Mutating a minibinder against a DUF2750 domain-containing protein

The target, a DUF2750 domain-containing protein from Chitinophagaceae: MRITEKEIENVLKLDPFERYKYLIKRVADTQVMYALKLGSEWAIADIDENKVFSIWSAREFALLNATGVWETYDAVEINLDFFEKAIMPLLESNGFLLNVFSINNRSGFVVELDEFIRDLNDELRNYE

The starting binder, 91 residues long: SMQERYIRRLREVVRKRIERVEERAGEYPEEAEEVLPLLRRLLAAAEEAIAALGGGEEARREAYERLIRALAALEDSPAYQVFFPFPGLFN

Modelled complex:
Amino acid sequence: MRITEKEIENVLKLDPFERYKYLIKRVADTQVMYALKLGSEWAIADIDENKVFSIWSAREFALLNATGVWETYDAVEINLDFFEKAIMPLLESNGFLLNVFSINNRSGFVVELDEFIRDLNDELRNYE
Amino acid sequence: SMQERYIRRLREVVRKRIERVEERAGEYPEEAEEVLPLLRRLLAAAEEAIAALGGGEEARREAYERLIRALAALEDSPAYQVFFPFPGLFN
């Protein structure tokens, strides 16, 4: 799905909670999300005592965050089937949290997997 | 609600970050002196936003706007990034 420069500009101005709501709606609508990966290695960050898996609603947004040690990482599309079968077990087995839609040096919305799934499932019901 | 969960998590994160800055203040005393008031202001704003959840729409909106401004002030501080290069994706 293509995203316009105007939409990018508008979304980047949102606070972390509004970006989280935006991501939930986009993922429910498009059935995909994006993360950063290098080869077989997903980009994992440390926040305090927790490790987090970062996700975005579009390739463009993920690429904005491919900086620093992640500058060589690629944006990878994750459909909901792959999320359920591969990503969810990865998060559960490692106790990772989700870091939703961080921007550069500003925090994203950090959420537990089960709460993200609940919020996503609630939104998905609007598309049945 | 999603907003209530966000505010409560933000409060808990801020509490932990105050502790971590206090633990490392000796390493970066000037930065800690700048950051701790910002973190404490953000904590107070989060507690006010939680208290406002039981109130009317205007009170909730005003408290949330103050919270977001306090968050922005903290995240715009270069001293904060000395302790937390977030979302720098590193510690």

The target site combines a helical patch (P16, F17, Y20, K21) and nearby F109 with the acidic residues D15, E115 and D119. It also takes in A45 to E49 and the loops spanning T67 to W70 and N104 to S107. The binder meets it mainly through helix 1, helix 3 and a C-terminal loop. All structures and binding effects here are inferred by computation, and none has been measured. Each mutant is compared with the baseline, the best design up to that point.

Problem: What happens when the binder takes R20K in helix 1 together with E75R in helix 3?

Solution: The pair is predicted to be strongly deleterious. In the baseline, binder R20 forms a salt bridge with target E49, while binder E75 lies against target R106 and hydrogen-bonds to S107. The mutant cannot be placed on the target with confidence. R20K keeps its charge and E75R reverses one, but this mutant alone cannot separate their effects.

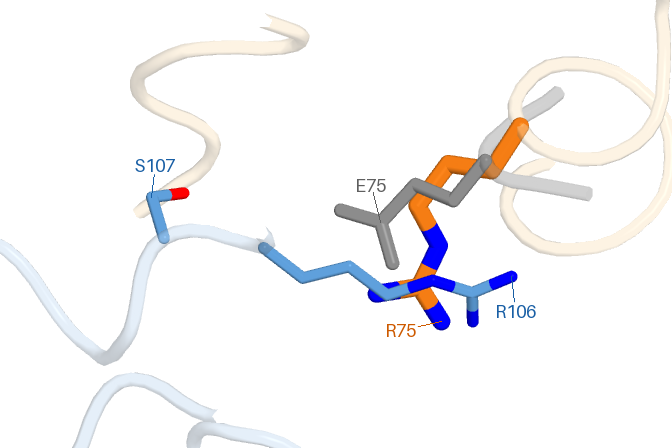
E75R with target R106 and S107, showing the old side chain in gray, the new one in orange and target residues in blue. Throughout, dashed lines are the polar contacts of just the one model drawn; a bond that most other predictions lack is treated as absent in the text.

Problem: How does M2G, which removes a side chain at the start of helix 1, affect the binder?

Solution: It is predicted to be neutral. Binder M2 rests on target F17, Y20, K21 and D119, whereas glycine only grazes F109 and E115. The binder shifts, and its L71 leaves target P16. The contacts do not explain why these losses are tolerated.

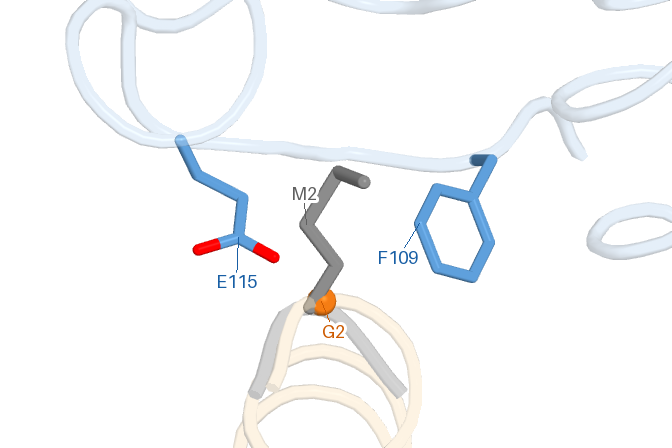
M2G with target F109 and E115, the old binder overlaid on the new pose.

Problem: What follows from Y64F, which removes a hydroxyl from binder helix 3?

Solution: The predicted effect is neutral. Tyrosine touches and hydrogen-bonds to target D15, while phenylalanine settles against target F17. Binder E75 also gains packing with target S107. Aromatic contact may make up for the lost hydrogen bond.

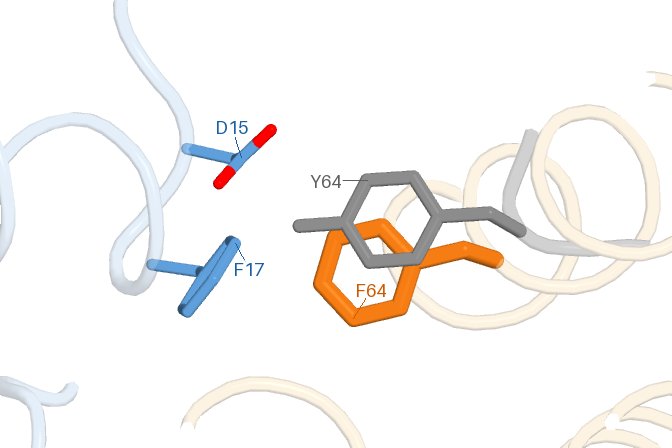
Y64F with target D15 and F17.

Problem: What does Y6E in helix 1 do to the binder?

Solution: It is predicted to be severely deleterious. Binder Y6 sits against target P16, F17 and F109, and with glutamate no reliable binding arrangement emerges. This nonpolar patch probably needs the ring's broad surface and offers little to a carboxylate that must shed water.

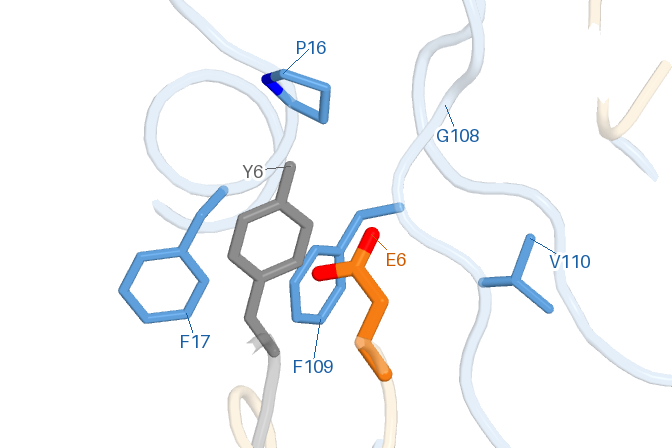
Y6E with target P16, F17, G108, F109 and V110.

Problem: How does the binder fare with E75R alone?

Solution: This mutation is predicted to be strongly deleterious by itself. The modelled complex again becomes uncertain. Arginine cannot accept hydrogen bonds from target S107 as glutamate can, and it would bring positive charge beside target R106. E75R could thus account for the earlier double mutant's result, leaving the effect of R20K unknown.

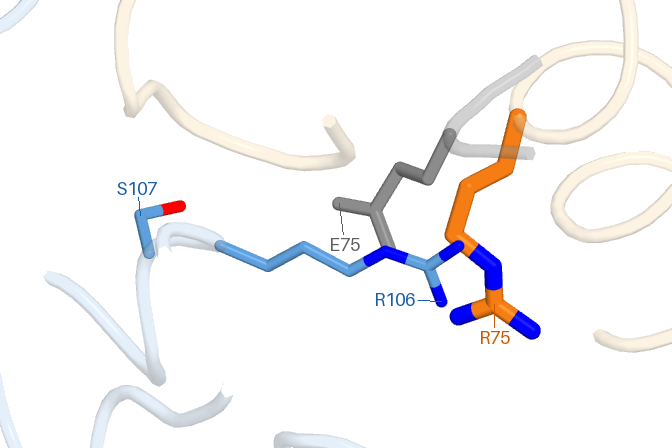
E75R with target R106 and S107.

Problem: What comes of F90W, a larger ring in the binder's C-terminal loop?

Solution: The prediction is neutral. Binder F90 has no consistent partner, while tryptophan lies against target S107, as binder E75 now does too. Binder R5 is also no longer close to the like charge of target R118. These changes apparently add up to little.

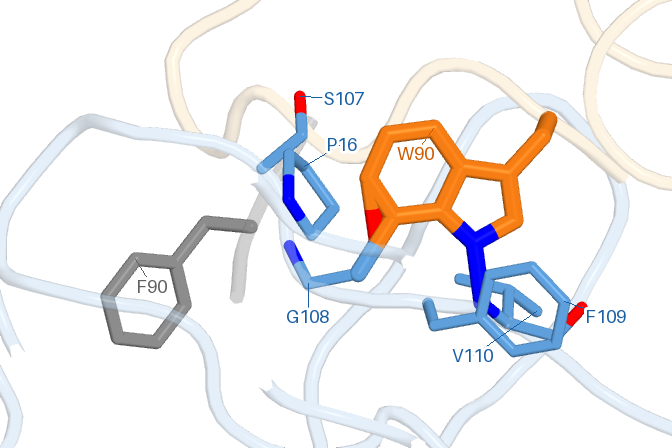
F90W with target P16 and S107 to V110, the old binder overlaid on the new pose.

Problem: What is the effect of Q3E, which adds a negative charge to binder helix 1?

Solution: It is predicted to be beneficial, and the mutant becomes the baseline. Both side chains rest on target F17. Binder E75 gains packing with target S107, but binder R5 loses its salt bridge to target E115, so the contacts give no clear explanation. Glutamate often stabilizes a helix's N-terminal end, which may contribute.

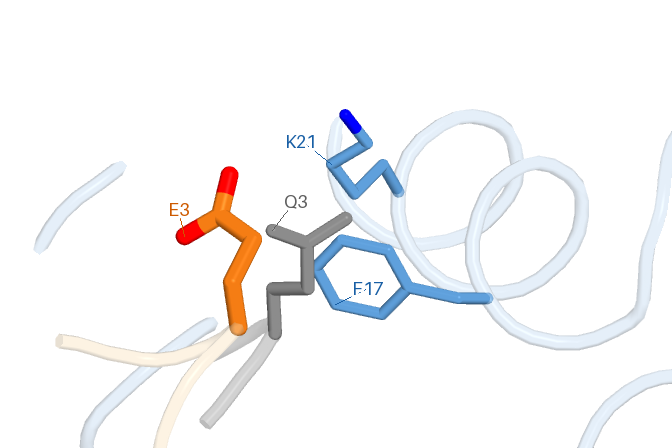
Q3E with target F17 and K21.

Problem: How does F90Y in the binder's loop compare with this baseline?

Solution: It is predicted to be neutral and is not kept. Phenylalanine brushes target V110, whereas tyrosine lies against N50, L97 and V110. Binder R5 regains its bridge to target E115, while binder E75 loses its packing with S107. As with tryptophan, more contact brings no predicted advantage.

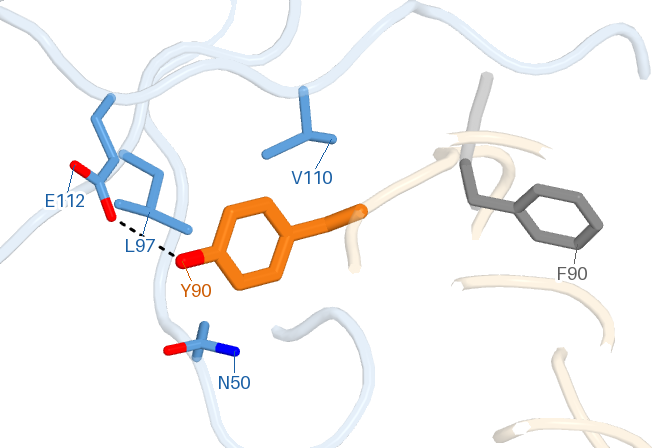
F90Y with target N50, L97, V110 and E112, the old binder overlaid on the new pose.

Problem: What happens when the binder combines L67M in helix 3 with L89N in the loop?

Solution: The pair is predicted to be strongly beneficial, and both mutations join Q3E in the baseline. Position 67 has no lasting target contact before or after, and position 89 trades a glancing contact with target S107 for one with G68. The binder, however, shifts. Its R5 packs against target E115 and forms a salt bridge with it, and its P87 meets target I47, although its E75 loses packing with S107. The gain may come from this reseating, and neither mutation can be credited alone.

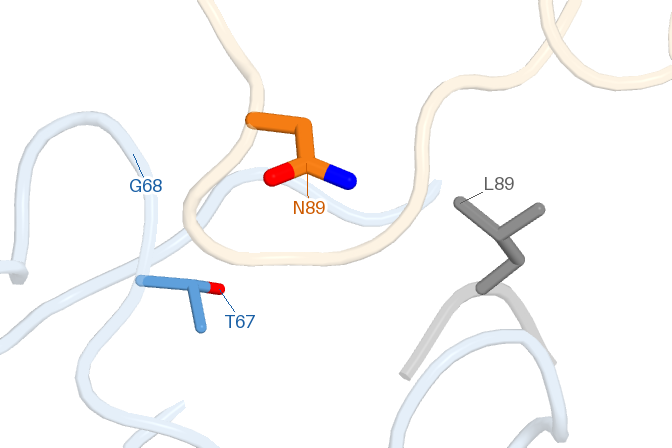
L89N with target T67 and G68, the old binder overlaid on the new pose.

Problem: What does E33R, a charge reversal in binder helix 2, change?

Solution: Its predicted effect is neutral. Neither side chain makes steady contact with the target, which probably explains why this reversal is tolerated when the one at binder position 75 is not.

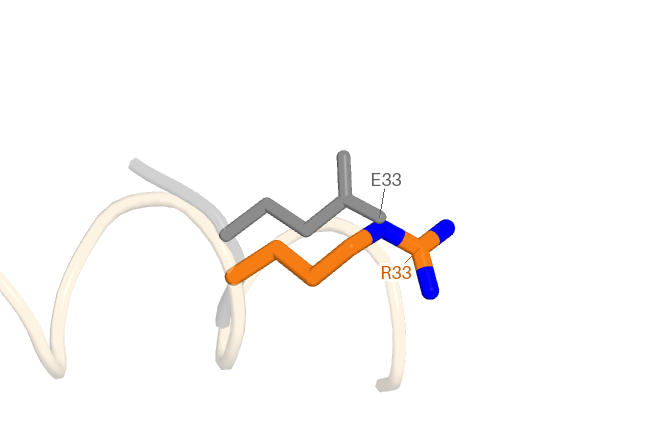
E33R, with no target residue near enough to be drawn.

Problem: How does F90Y fare now that the binder carries L67M and L89N?

Solution: Here it is predicted to be beneficial, and it enters the baseline. Phenylalanine only skims target V69, while tyrosine hydrogen-bonds to the backbone of target D46. The shifted loop may now put the hydroxyl within reach of a partner it lacked before. A mutation's value can depend on those already present.

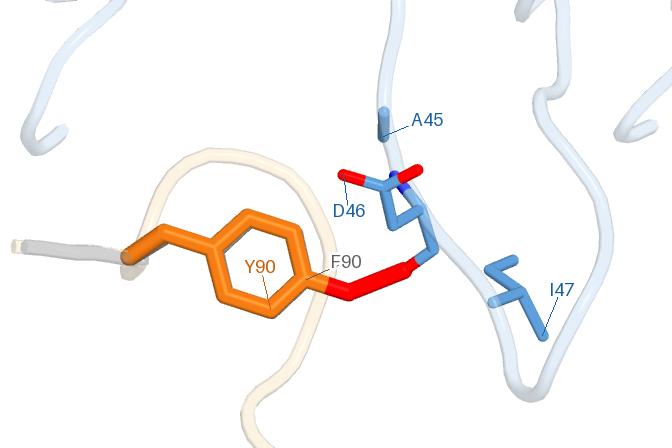
F90Y with target A45, D46 and I47.

Problem: What is the result of R5H in binder helix 1?

Solution: A strongly deleterious effect is predicted. Arginine forms salt bridges with target E115 and D119. Histidine touches and hydrogen-bonds to E115 but loses D119. Being shorter and mostly uncharged at neutral pH, it probably cannot satisfy this acidic pair.

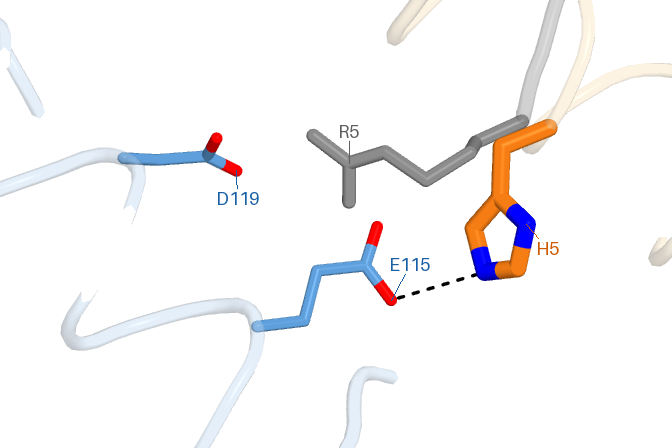
R5H with target E115 and D119.

Problem: How does the binder respond to R17F, farther along helix 1?

Solution: The mutant is predicted to be strongly deleterious. Binder R17 forms a salt bridge with target D48, and phenylalanine merely lies against that residue. Contact survives, so the likely loss is the charge pairing, which a nonpolar ring cannot supply.

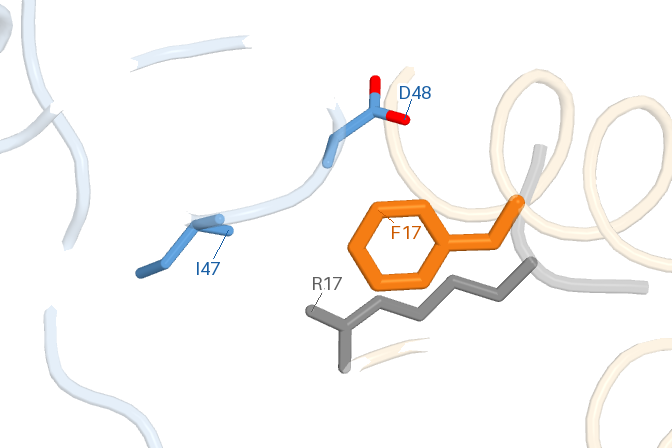
R17F with target I47 and D48.

Problem: What does M2Q, a polar side chain of similar length, do in binder helix 1?

Solution: It is predicted to be deleterious. Methionine rests on target F17, Y20 and D119. Glutamine keeps F17 and hydrogen-bonds to D119, but loses Y20. Lost packing cannot be the whole reason, since glycine is neutral in the starting design. An amide may be costly beside these aromatic rings, or the position may matter more in the current pose.

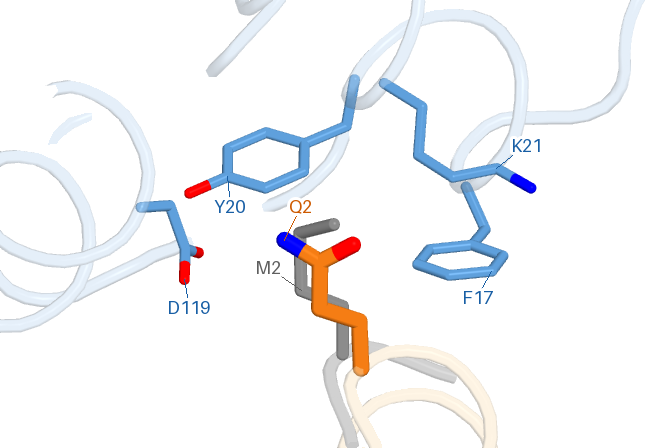
M2Q with target F17, Y20, K21 and D119.

Problem: What follows when the binder takes Y6R in helix 1 and Y64E in helix 3?

Solution: Together they are predicted to be severely deleterious. Binder Y6 normally covers target P16, F17 and F109, and binder Y64 hydrogen-bonds to target D15. The mutant has no dependable modelled position. Y6R puts charge on a nonpolar patch, as Y6E does, and Y64E would set one acid beside another. Either or both could be responsible.

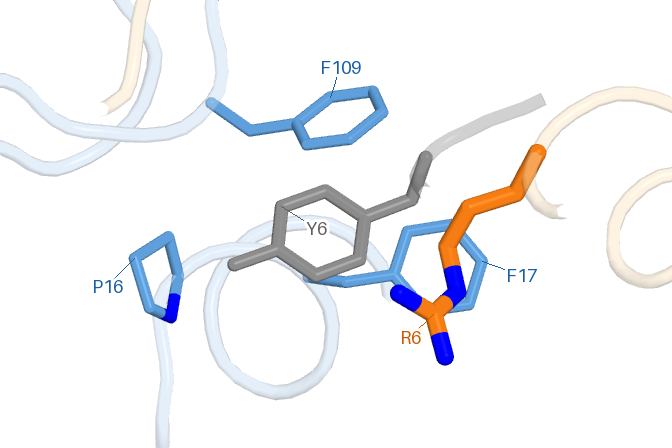
Y6R with target P16, F17 and F109.

Problem: How does the binder fare with M2W in helix 1 and F86I in the loop?

Solution: The combination is predicted to be strongly deleterious. Tryptophan keeps methionine's partners, adds target K21 and I24, and hydrogen-bonds to D119. Isoleucine keeps target N105 but loses the contact that binder F86 makes with R106. Binder E75 gains a backbone hydrogen bond with N105. Crowding at position 2 or the missing ring at 86 may outweigh the additions, but the two cannot be told apart.

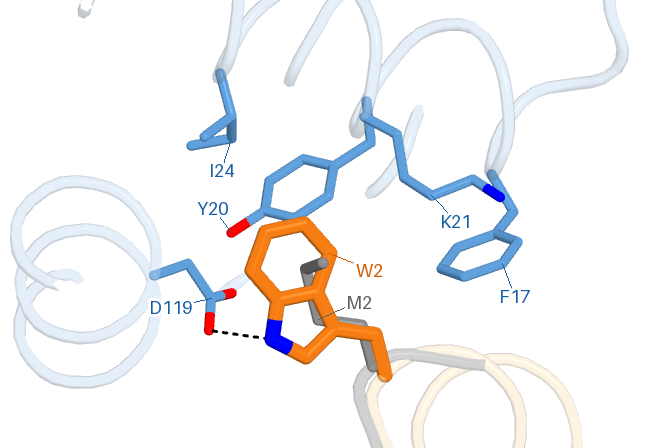
M2W with target F17, Y20, K21, I24 and D119.

Problem: What is the effect of R20L in binder helix 1?

Solution: The prediction is deleterious. In this baseline, arginine only brushes target D48 and E49, and leucine brushes D48 alone. So small a contact change explains little, but positive charge may attract this acidic loop even without a salt bridge.

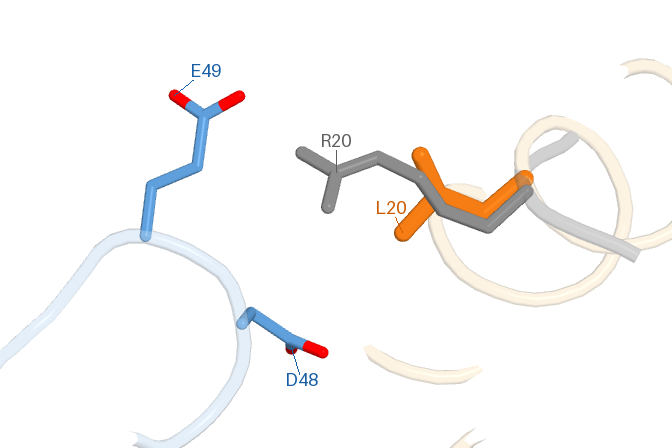
R20L with target D48 and E49.

Problem: What happens with P87R in the binder's loop?

Solution: It is predicted to be strongly deleterious. Proline nestles against target A45, I47 and W70, whereas arginine makes a backbone-to-backbone hydrogen bond with D46. The binder shifts, and its F86 moves onto target A45, I47 and S107. Meanwhile binder Y6 leaves target P16, and binder E75 loses its hydrogen bonds to S107. Proline's compact, rigid ring probably holds the loop in a way that supports these distant contacts.

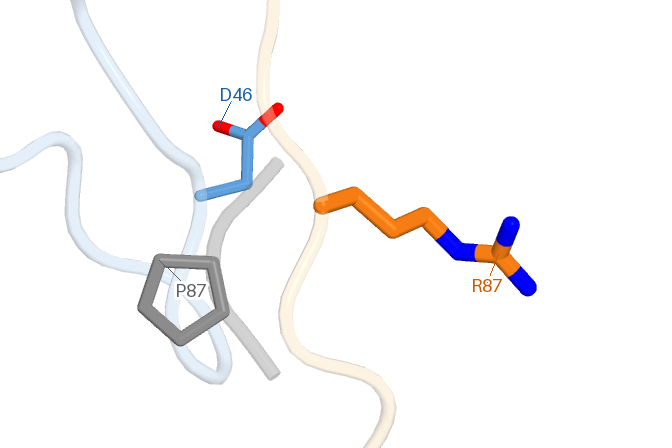
P87R with target D46, the old binder overlaid on the new pose.

Problem: What comes of pairing R20L with P87K in the binder?

Solution: This pair is also predicted to be strongly deleterious. Leucine has no steady contact with the target. Lysine gives up proline's packing for the same backbone bond to target D46, and the binder shifts with the same gains and losses as in P87R. That resemblance points to the loss of proline, although P87K is not tested alone and R20L has its own predicted cost.

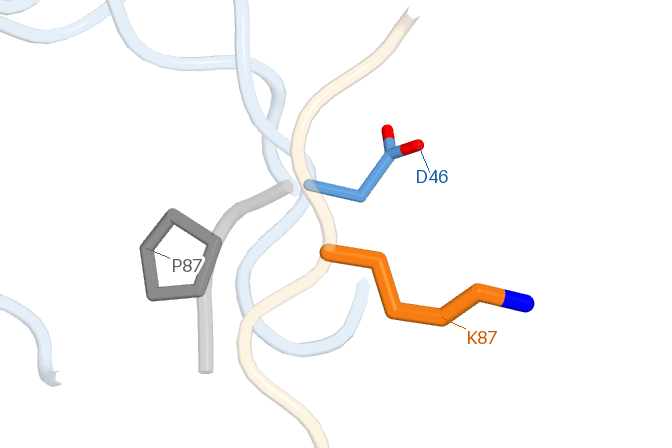
P87K with target D46, the old binder overlaid on the new pose.

The best design overall carries Q3E, L67M, L89N and F90Y. It is predicted to be a large improvement on the start, and its interface is modelled with confidence.

Its sequence is: SMEERYIRRLREVVRKRIERVEERAGEYPEEAEEVLPLLRRLLAAAEEAIAALGGGEEARREAYERMIRALAALEDSPAYQVFFPFPGNYN

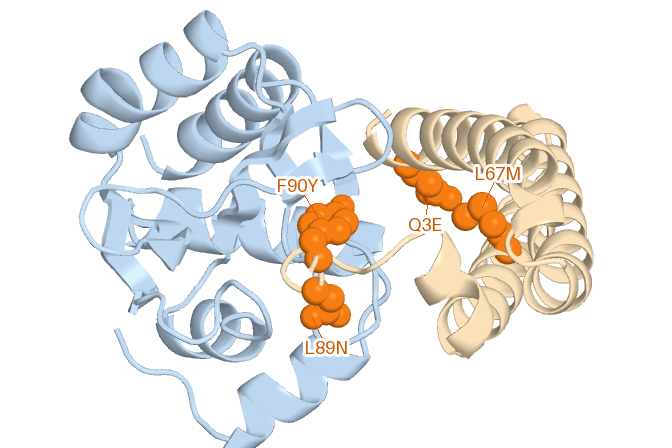
The final complex, with the target in pale blue, the binder in pale orange and the side chains that differ from the start as orange spheres.

For this target, the predictions favor an aromatic side chain at binder position 6, covering target P16, F17 and F109, with positive charge along the same helix. Binder R5 pairs with target E115 and D119, and binder R17 with target D48. Arginine is also preferred to leucine at position 20. Binder R9 pairs with target E115 too, though it is never mutated.

In helix 3, the predictions favor glutamate at position 75, facing target R106 and S107, and accept tyrosine or phenylalanine at 64. In the loop, they favor proline at 87 against target A45, I47 and W70, and tyrosine at 90 once L67M and L89N are present. Near the N-terminus, glutamate is preferred to glutamine at position 3, and methionine to glutamine at 2.

The predictions argue against charge at position 6, a positive residue at 75, removing the charge at 5 or 17, and long basic side chains at 87. Extra contact alone is a poor guide, because the added packing at positions 2 and 90 comes with no predicted gain in these mutants.